Mutations at the interface of a nanobody with HypA

The surface covered by the binder is a patch of strands and loops on HypA, a nickel metallochaperone for hydrogenase maturation, here from Chloroflexota. The binder is a 126-residue nanobody. All structures and binding outcomes below are computed, and none has been measured.

Target sequence: MLDGNAIAGILYDLFSVEMTLAPVECAACGSISAVGRLLAFVESPGYVIRCPDCQGIIMRLAVTPGEIYLDVRGASYLCIPRKDQA

Starting nanobody: QVQLQESGGGLVQAGGSLTLSCAVSGLTSIINAVGWFRQAPGKEREFVAAIRWLGDRPYYTDSVKGRFTISRDNAKNTVFLQMNSLKPEDTAVYYCAAALKGETRSLMSESAYSYWGQGTQVTVSS

In silico complex, binder last:
């Protein structure tokens, strides 16, 4: 069983910031966890990401050559850190 | 200090409806969520529904989804539980509870809640 660090690279490709410390609220039970603490399950061509408290699906990812599909319907919100700017 | 007072319980026939109210008083600025739990005789207290104090996302246990609706009126510091299509297995003492700001545990867990009301009896007859 993997944790949310398994998808850190995919999330960096999507958002251009490090996401593993970002909080996420589970839409099923309201538990708040850092992305890196979520449960990750390989489901080719991507991952199913589950809440560590209730095991409800928080995110689904699929990676194809041309697209990344991100389903976040299981998260109450997705917190995305802002980049520093010069 | 936070105080919670339930009201609206009573006897209703199966298929009927009731609205429970939870009036919240005291230091309400420290509250993050209000939840409803219920305890039937001889059973452990179980989660029913919850809502964030300053948000609109409700949480429900599976057995009440589609029948119960939790809502909030912040002008009155009151949380409501609308219970429709009531069944005999909904018979229980219903408690409201408040979770404080900073709480990260599941809202479905009793351990997330620091303040509790005294409970109101709901009885559903067949």
């Amino acid at each position: 069983m993997l944790d949310g660090n398994a998808i850190a690279g995919i999330l960096y490709d999507l958002f251009s910031v490090e996401m593993t410390l970002a909080p996420v609220e589970c839409a099923a039970c309201g538990s708040i966890s850092a992305v890196g603490r979520l449960l990750a399950f390989v489901e080719s061509p991507g991952y199913v990401i589950r809440c560590p408290d209730c095991q409800g699906i928080i995110m689904r990812l699929a990676v194809t050559p041309g697209e990344i599909y991100l389903d976040v319907r299981g998260a109450s919100y997705l917190c995305i850190p802002r980049k520093d700017q010069a | 200090q936070v105080q919670l007072q339930e009201s609206g319980g009573g006897l209703v026939q199966a298929g009927g409806s009731l609205t429970l109210s939870c009036a919240v008083s005291g230091l309400t600025s420290i509250i993050n969520a209000v939840g409803w739990f219920r305890q039937a005789p001889g059973k452990e207290r179980e989660f029913v529904a919850a809502i964030r104090w300053l948000g609109d996302r409700p949480y429900y246990t599976d057995s009440v989804k589609g029948r119960f609706t939790i809502s909030r009126d912040n002008a009155k510091n009151t949380v409501f539980l609308q219970m429709n299509s009531l069944k005999p297995e909904d018979t229980a003492v219903y408690y409201c509870a408040a979770a404080l700001k900073g709480e990260t545990r599941s809202l479905m867990s009793e351990s997330a809640y620091s303040y509790w009301g005294q409970g109101t009896q709901v009885t559903v007859s067949s």

Residues are numbered sequentially along each chain, not by an antibody scheme. Mutations are always in the binder, and each mutant is built on and compared with the working design, the best one so far.

The first mutant, G55F+R57K+T104G, changes two positions in CDR2 and one in CDR3. The starting design has no reliable placement on HypA, so the old residues have no assignable contacts. Compared with it, the mutant shows a large gain in predicted affinity and becomes the working design. Binder Phe55 grazes target Ser76 and Tyr77, binder Lys57 rests on target Ala27, and binder Gly104 hydrogen-bonds through its backbone to target Ser31 and the backbone of Ile32. Glycine may help CDR3 lie along this strand, but no single mutation can be credited.

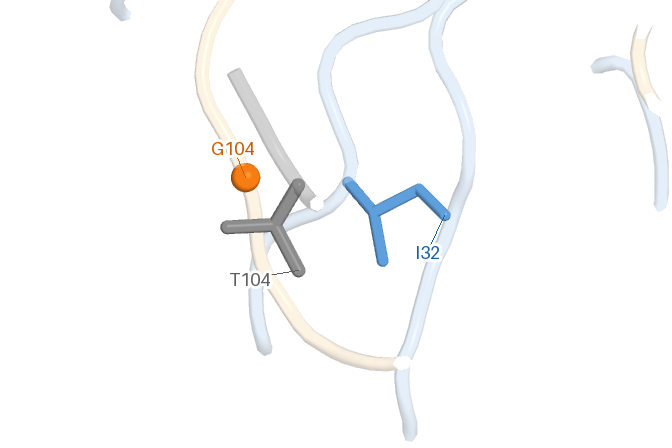
T104G beside target Ile32, with the old side chain gray, the new one orange and the target blue. These views use one predicted model apiece and draw its polar contacts as dashes; the text counts only contacts that most of the models share.

R52T replaces a CDR2 arginine that forms a salt bridge with target Glu25, lies against Glu25 and Ile32, and hydrogen-bonds to the Gly30 backbone. Of the two, the working design is the better predicted binder. Thr52 only brushes target Glu25, probably because it lacks arginine's reach and charge. Closer contact between binder Phe55 and target Tyr77 does not compensate.

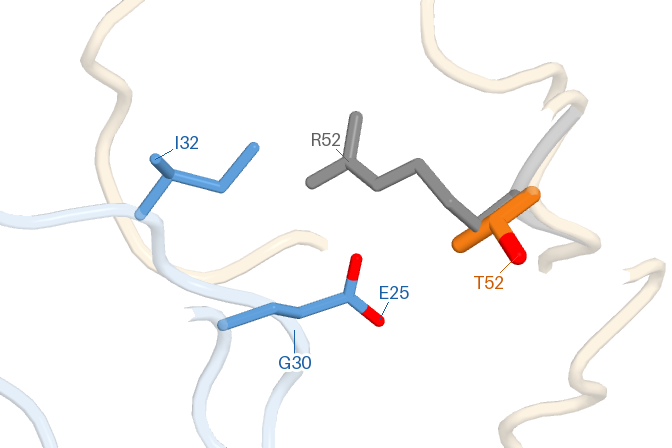
R52T with target Glu25, Gly30 and Ile32.

S106V alters a CDR3 serine that sits against target Cys29 and hydrogen-bonds to its backbone, while its own backbone bonds to target Asp53. Predicted binding drops sharply, and the mutant cannot be placed reliably. Valine has no hydroxyl to offer, and its branch may crowd the site.

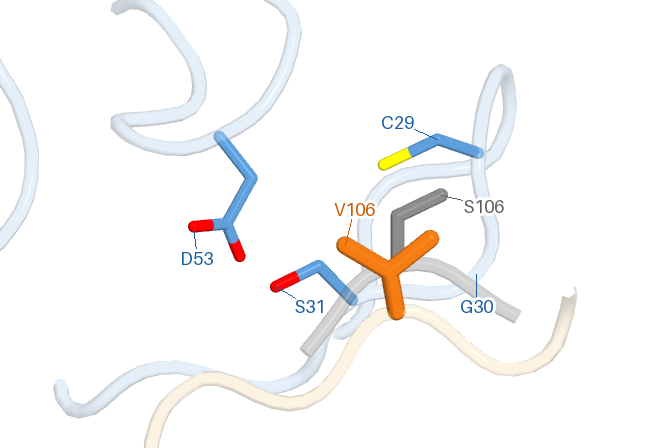
S106V with target Cys29, Gly30, Ser31 and Asp53.

K57V+Y59M+L107S spans CDR2 and CDR3. Binder Lys57 touches target Ala27. Binder Tyr59 hydrogen-bonds to target Glu25, Ser76 and the Cys26 backbone, and covers Ala28, Cys29 and Gly30. Binder Leu107 shares a backbone hydrogen bond with target Cys29 and leans on Gly30. The prediction is a steep decline from the working design. No credible complex remains, and the loss cannot be divided among the mutations.

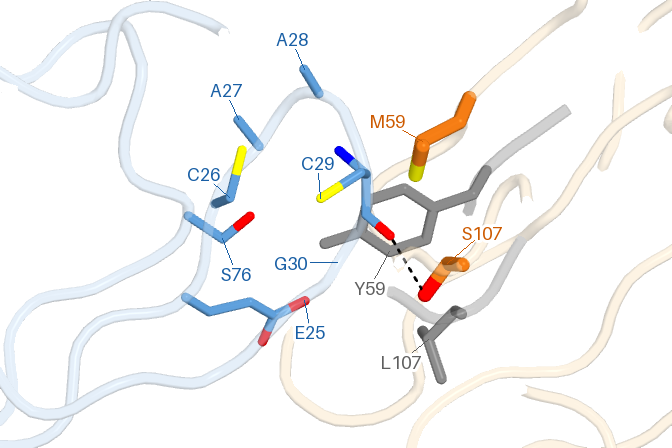
Y59M and L107S with target Glu25 through Gly30 and Ser76.

F55Y+Y59W+L107R changes the same tyrosine and leucine, along with the phenylalanine that skims target Ser76 and Tyr77. With these mutations, the binder's hold is expected to loosen greatly. Its placement becomes uncertain. Tryptophan is aromatic but bulkier than tyrosine and lacks its hydroxyl, which may matter, although the other mutations could also contribute.

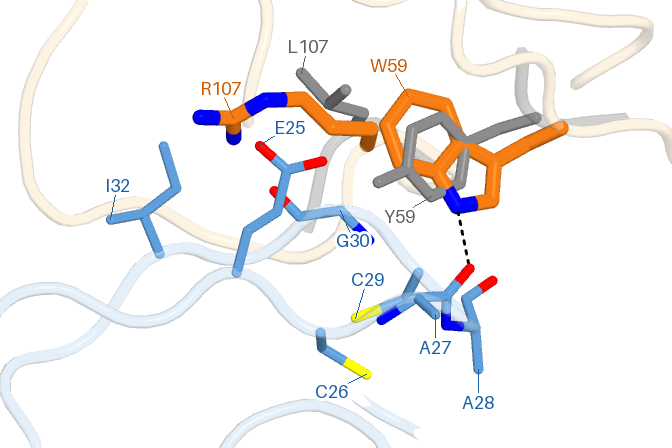
Y59W and L107R with target Glu25 through Gly30 and Ile32.

M108K replaces a CDR3 methionine in glancing contact with target Ala28 and Cys29. By prediction, it comes out about level with the working design and is not carried forward. Lys108 adds a hydrogen bond to the backbone of target Ala28, but at the interface rim, competition from water may leave that bond little net value.

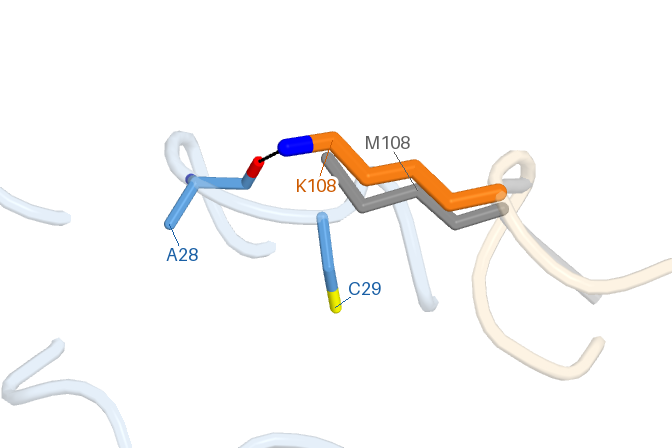
M108K with target Ala28 and Cys29.

Y59M on its own removes the tyrosine that bonds to target Glu25, Cys26 and Ser76 and covers the adjoining loop. Relative to the working design, the mutant shows a large loss of computed affinity, with no dependable pose. Methionine presumably cannot replace the flat ring and its polar tip. This mutation alone is enough for a loss like that of K57V+Y59M+L107S, so that mutant says little about Val57 or Ser107.

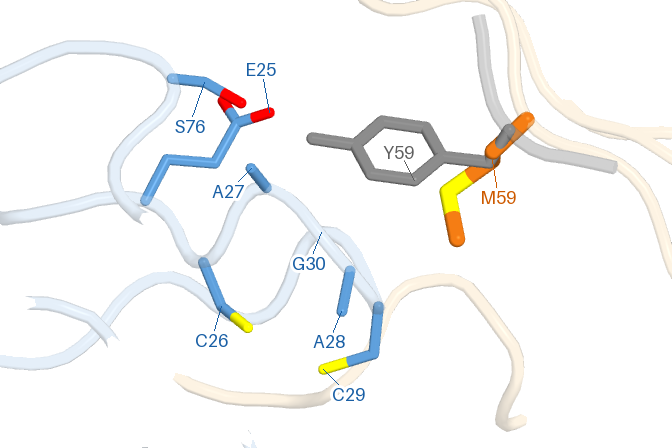
Y59M with target Glu25 through Gly30 and Ser76.

L54F+Y59H+L107F changes binder Leu54, a CDR2 residue resting on target Tyr77, together with Tyr59 and Leu107 on the loop around target Cys29. The working design is by far the better predicted binder, and the mutant finds no settled position. Histidine may be too short to reproduce tyrosine's hydrogen bonds, but its effect is not isolated.

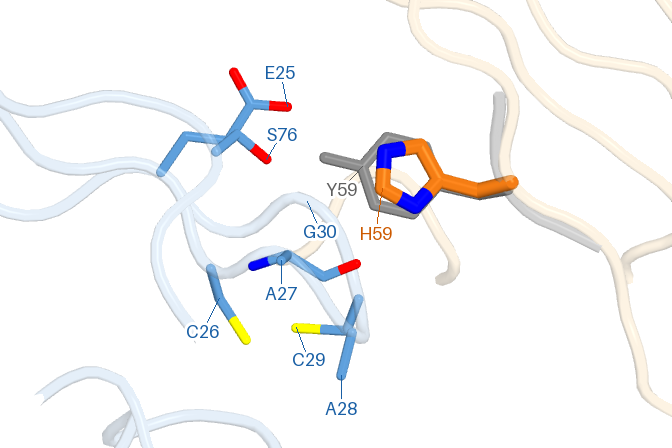
Y59H, laid onto the earlier design's pose, with target Glu25 through Gly30 and Ser76.

R52I puts a branched hydrocarbon in place of the arginine that contacts target Glu25, Gly30 and Ile32. Modelled binding falls a long way, and no trustworthy complex emerges. Like threonine, isoleucine is short and uncharged, which suggests that the position needs to reach and pair with target Glu25.

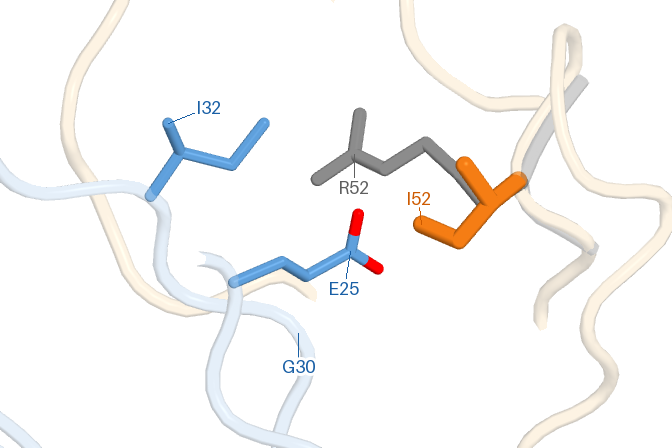
R52I, laid onto the earlier design's pose, with target Glu25, Gly30 and Ile32.

S106K lengthens and charges the residue that bonds to target Cys29 and Asp53. The computed result is a large decline, leaving the binder without a defined site. Although target Asp53 offers an opposite charge, lysine probably cannot fit where serine meets the target backbone.

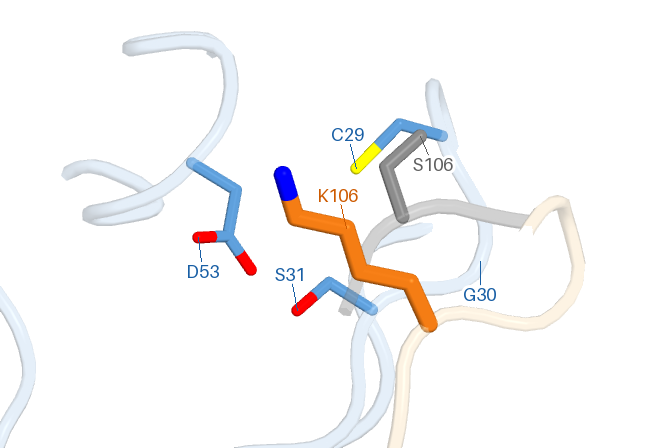
S106K with target Cys29, Gly30, Ser31 and Asp53.

L54F alone changes the leucine lying against target Tyr77. The binder's grip is predicted to weaken greatly, and its pose is no longer reliable. The contacts do not explain so large an effect, though a rigid ring may fit poorly here. This mutation could by itself account for the loss with L54F+Y59H+L107F.

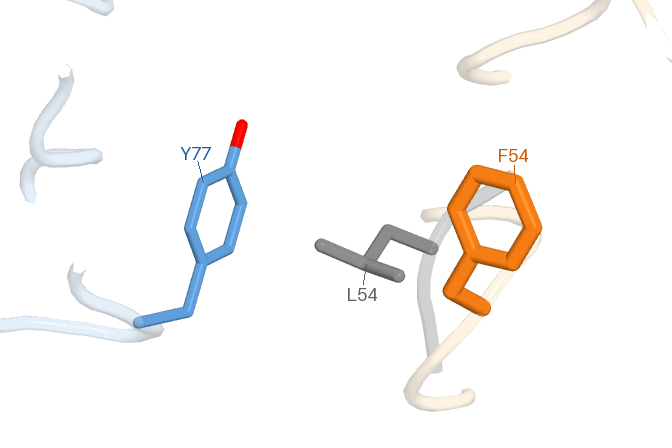
L54F with target Tyr77.

K57R+E103S+G104T restores two starting residues and changes a CDR3 glutamate. Binder Lys57 touches target Ala27, and binder Gly104 bonds to target Ser31 and Ile32. Binder Glu103 lies on target Ile32 and Ser33, bonds to the Ala34 backbone and forms a salt bridge with Arg37. In the model, the mutant comes out behind the working design. Arg57 now touches and bonds to target Ser76, and Thr104 keeps the backbone bonds while pressing on target Ile32, but Ser103 only grazes that residue. Binder Arg52 also loses target Ile32, and binder Ser106 loses its bond to target Asp53. These losses plausibly outweigh the gains, with no one mutation clearly responsible.

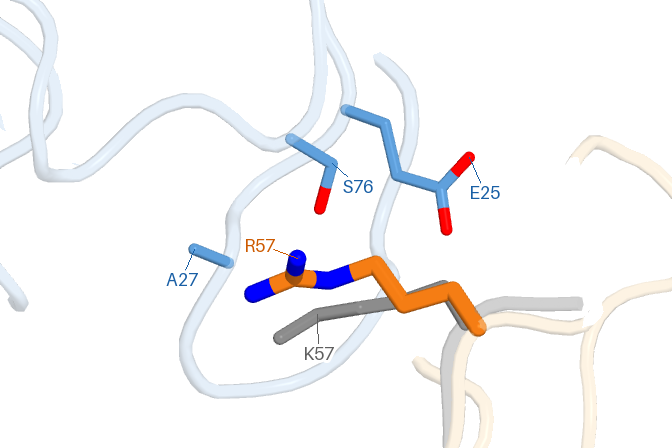
K57R with target Glu25, Ala27 and Ser76.

S106F places an aromatic ring at the serine between target Cys29 and Asp53. Against the working design, it shows a major loss of predicted affinity and cannot be positioned with confidence. Valine, lysine and phenylalanine are all larger than serine and lack its hydroxyl, so either size or hydrogen bonding could explain their shared outcome.

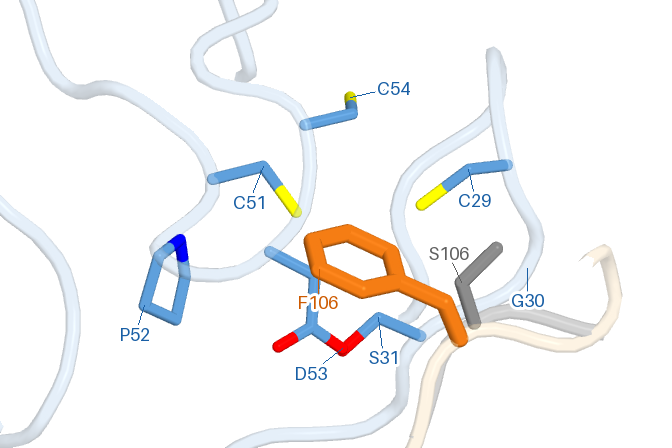
S106F, laid onto the earlier design's pose, with target Cys29 through Ser31 and Cys51 through Cys54.

E103Y replaces the glutamate that runs along target Ile32 to Ala34 and pairs with Arg37. Of the two, the mutant is the better predicted binder, and it becomes the working design. Tyr103 gives up the salt bridge and the bond to target Ala34, but it bonds to the backbone of target Leu21 and spreads over Pro23, Ile32, Ser33 and Ala34. Covering this largely nonpolar patch is probably worth more than the charge pair.

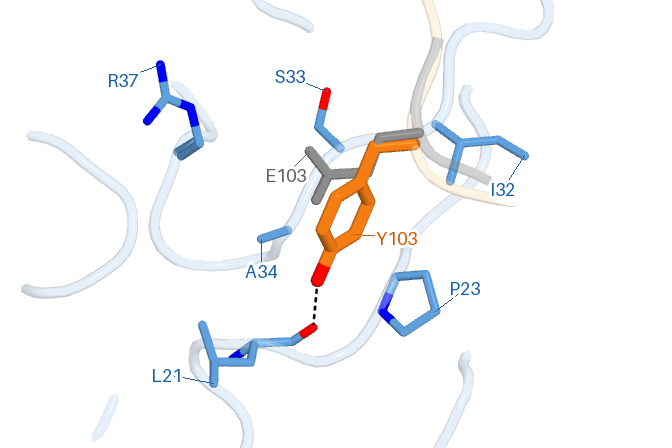
E103Y with target Leu21, Pro23, Ile32, Ser33, Ala34 and Arg37.

G104M adds a side chain to the glycine whose backbone bonds to that of target Ile32. Computed binding goes down. Met104 keeps the bond and adds contact with target Ile32, so its contacts do not explain the decline. As Thr104 also appears only in designs with weaker predicted binding, the loop may favor glycine's backbone freedom.

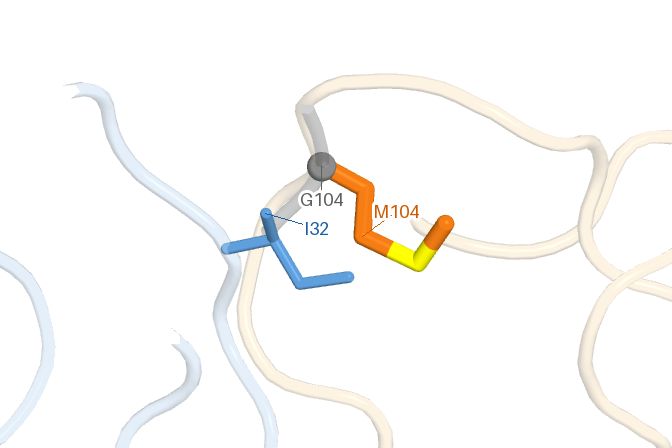
G104M with target Ile32.

N32D+R105W+L107F involves CDR1 and CDR3. Binder Asn32 skims target Ile32, binder Arg105 forms a salt bridge with target Asp53, and binder Leu107 meets target Cys29 and Gly30. The prediction is a severe decline, with no convincing complex. Tryptophan cannot keep the salt bridge, a possible cause, but none of these mutations is tested alone.

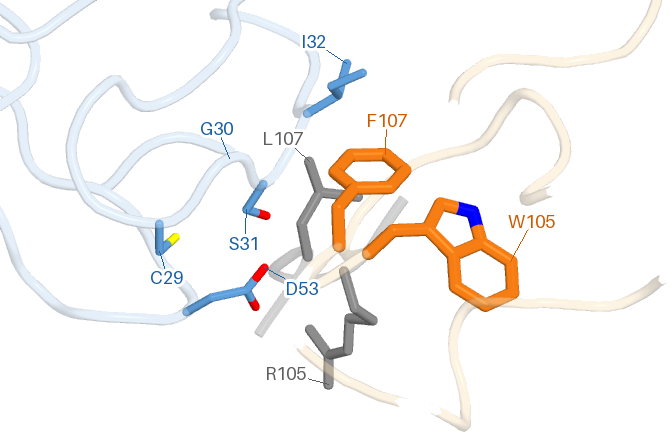
L107F and R105W with target Cys29 through Ile32 and Asp53.

R52K+G104K+S106D changes the arginine paired with target Glu25, the glycine bonded to target Ile32 and the serine against target Cys29 and Asp53. The binder's hold is expected to slacken markedly, and its placement is lost. Lysine keeps the charge at position 52 but has fewer hydrogen-bond donors, while binder Asp106 may repel target Asp53. Any of the mutations could contribute.

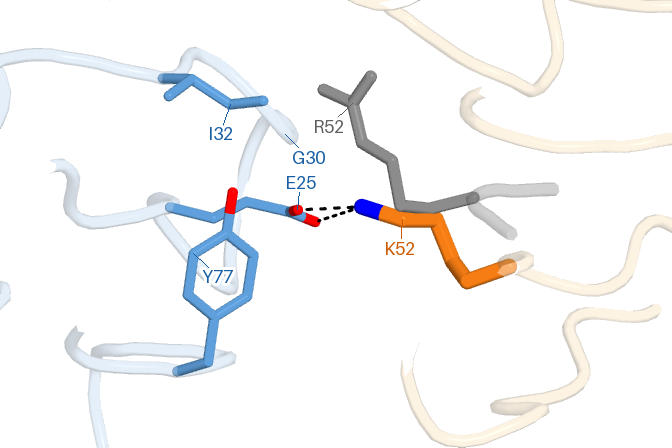
R52K with target Glu25, Gly30, Ile32 and Tyr77.

The best design overall carries G55F+R57K+E103Y+T104G. Its predicted binding is far better than that of the starting nanobody, although the modelled interface is only moderately confident.

Final sequence: QVQLQESGGGLVQAGGSLTLSCAVSGLTSIINAVGWFRQAPGKEREFVAAIRWLFDKPYYTDSVKGRFTISRDNAKNTVFLQMNSLKPEDTAVYYCAAALKGYGRSLMSESAYSYWGQGTQVTVSS

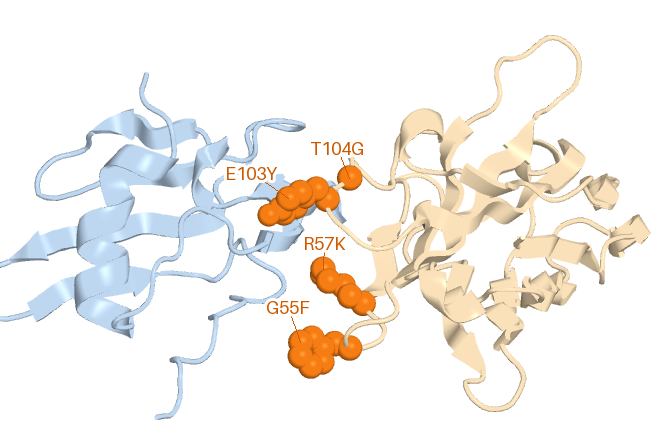
The whole final complex, with the target pale blue, the binder pale orange and the side chains that differ from the start as orange spheres.

The predictions favor a binder that follows the target from Glu25 to Ala34, often bonding to its backbone. In CDR2, they favor a long, positive arginine at position 52 for target Glu25, a tyrosine at 59 for ring contact and hydrogen bonds, and leucine over phenylalanine at 54 against target Tyr77. In CDR3, they favor tyrosine at 103 over the patch around target Pro23, glycine at 104 beside target Ile32, and a small, hydroxyl-bearing serine at 106 against target Cys29. Binder Phe55, Lys57, Arg105 and Leu107 belong to the best design, but their individual worth is untested, and position 108 accepts methionine or lysine. The predictions disfavor short, uncharged residues at 52, loss of the tyrosine at 59, and added bulk at 54, 104 or 106, even where a larger side chain makes extra contact.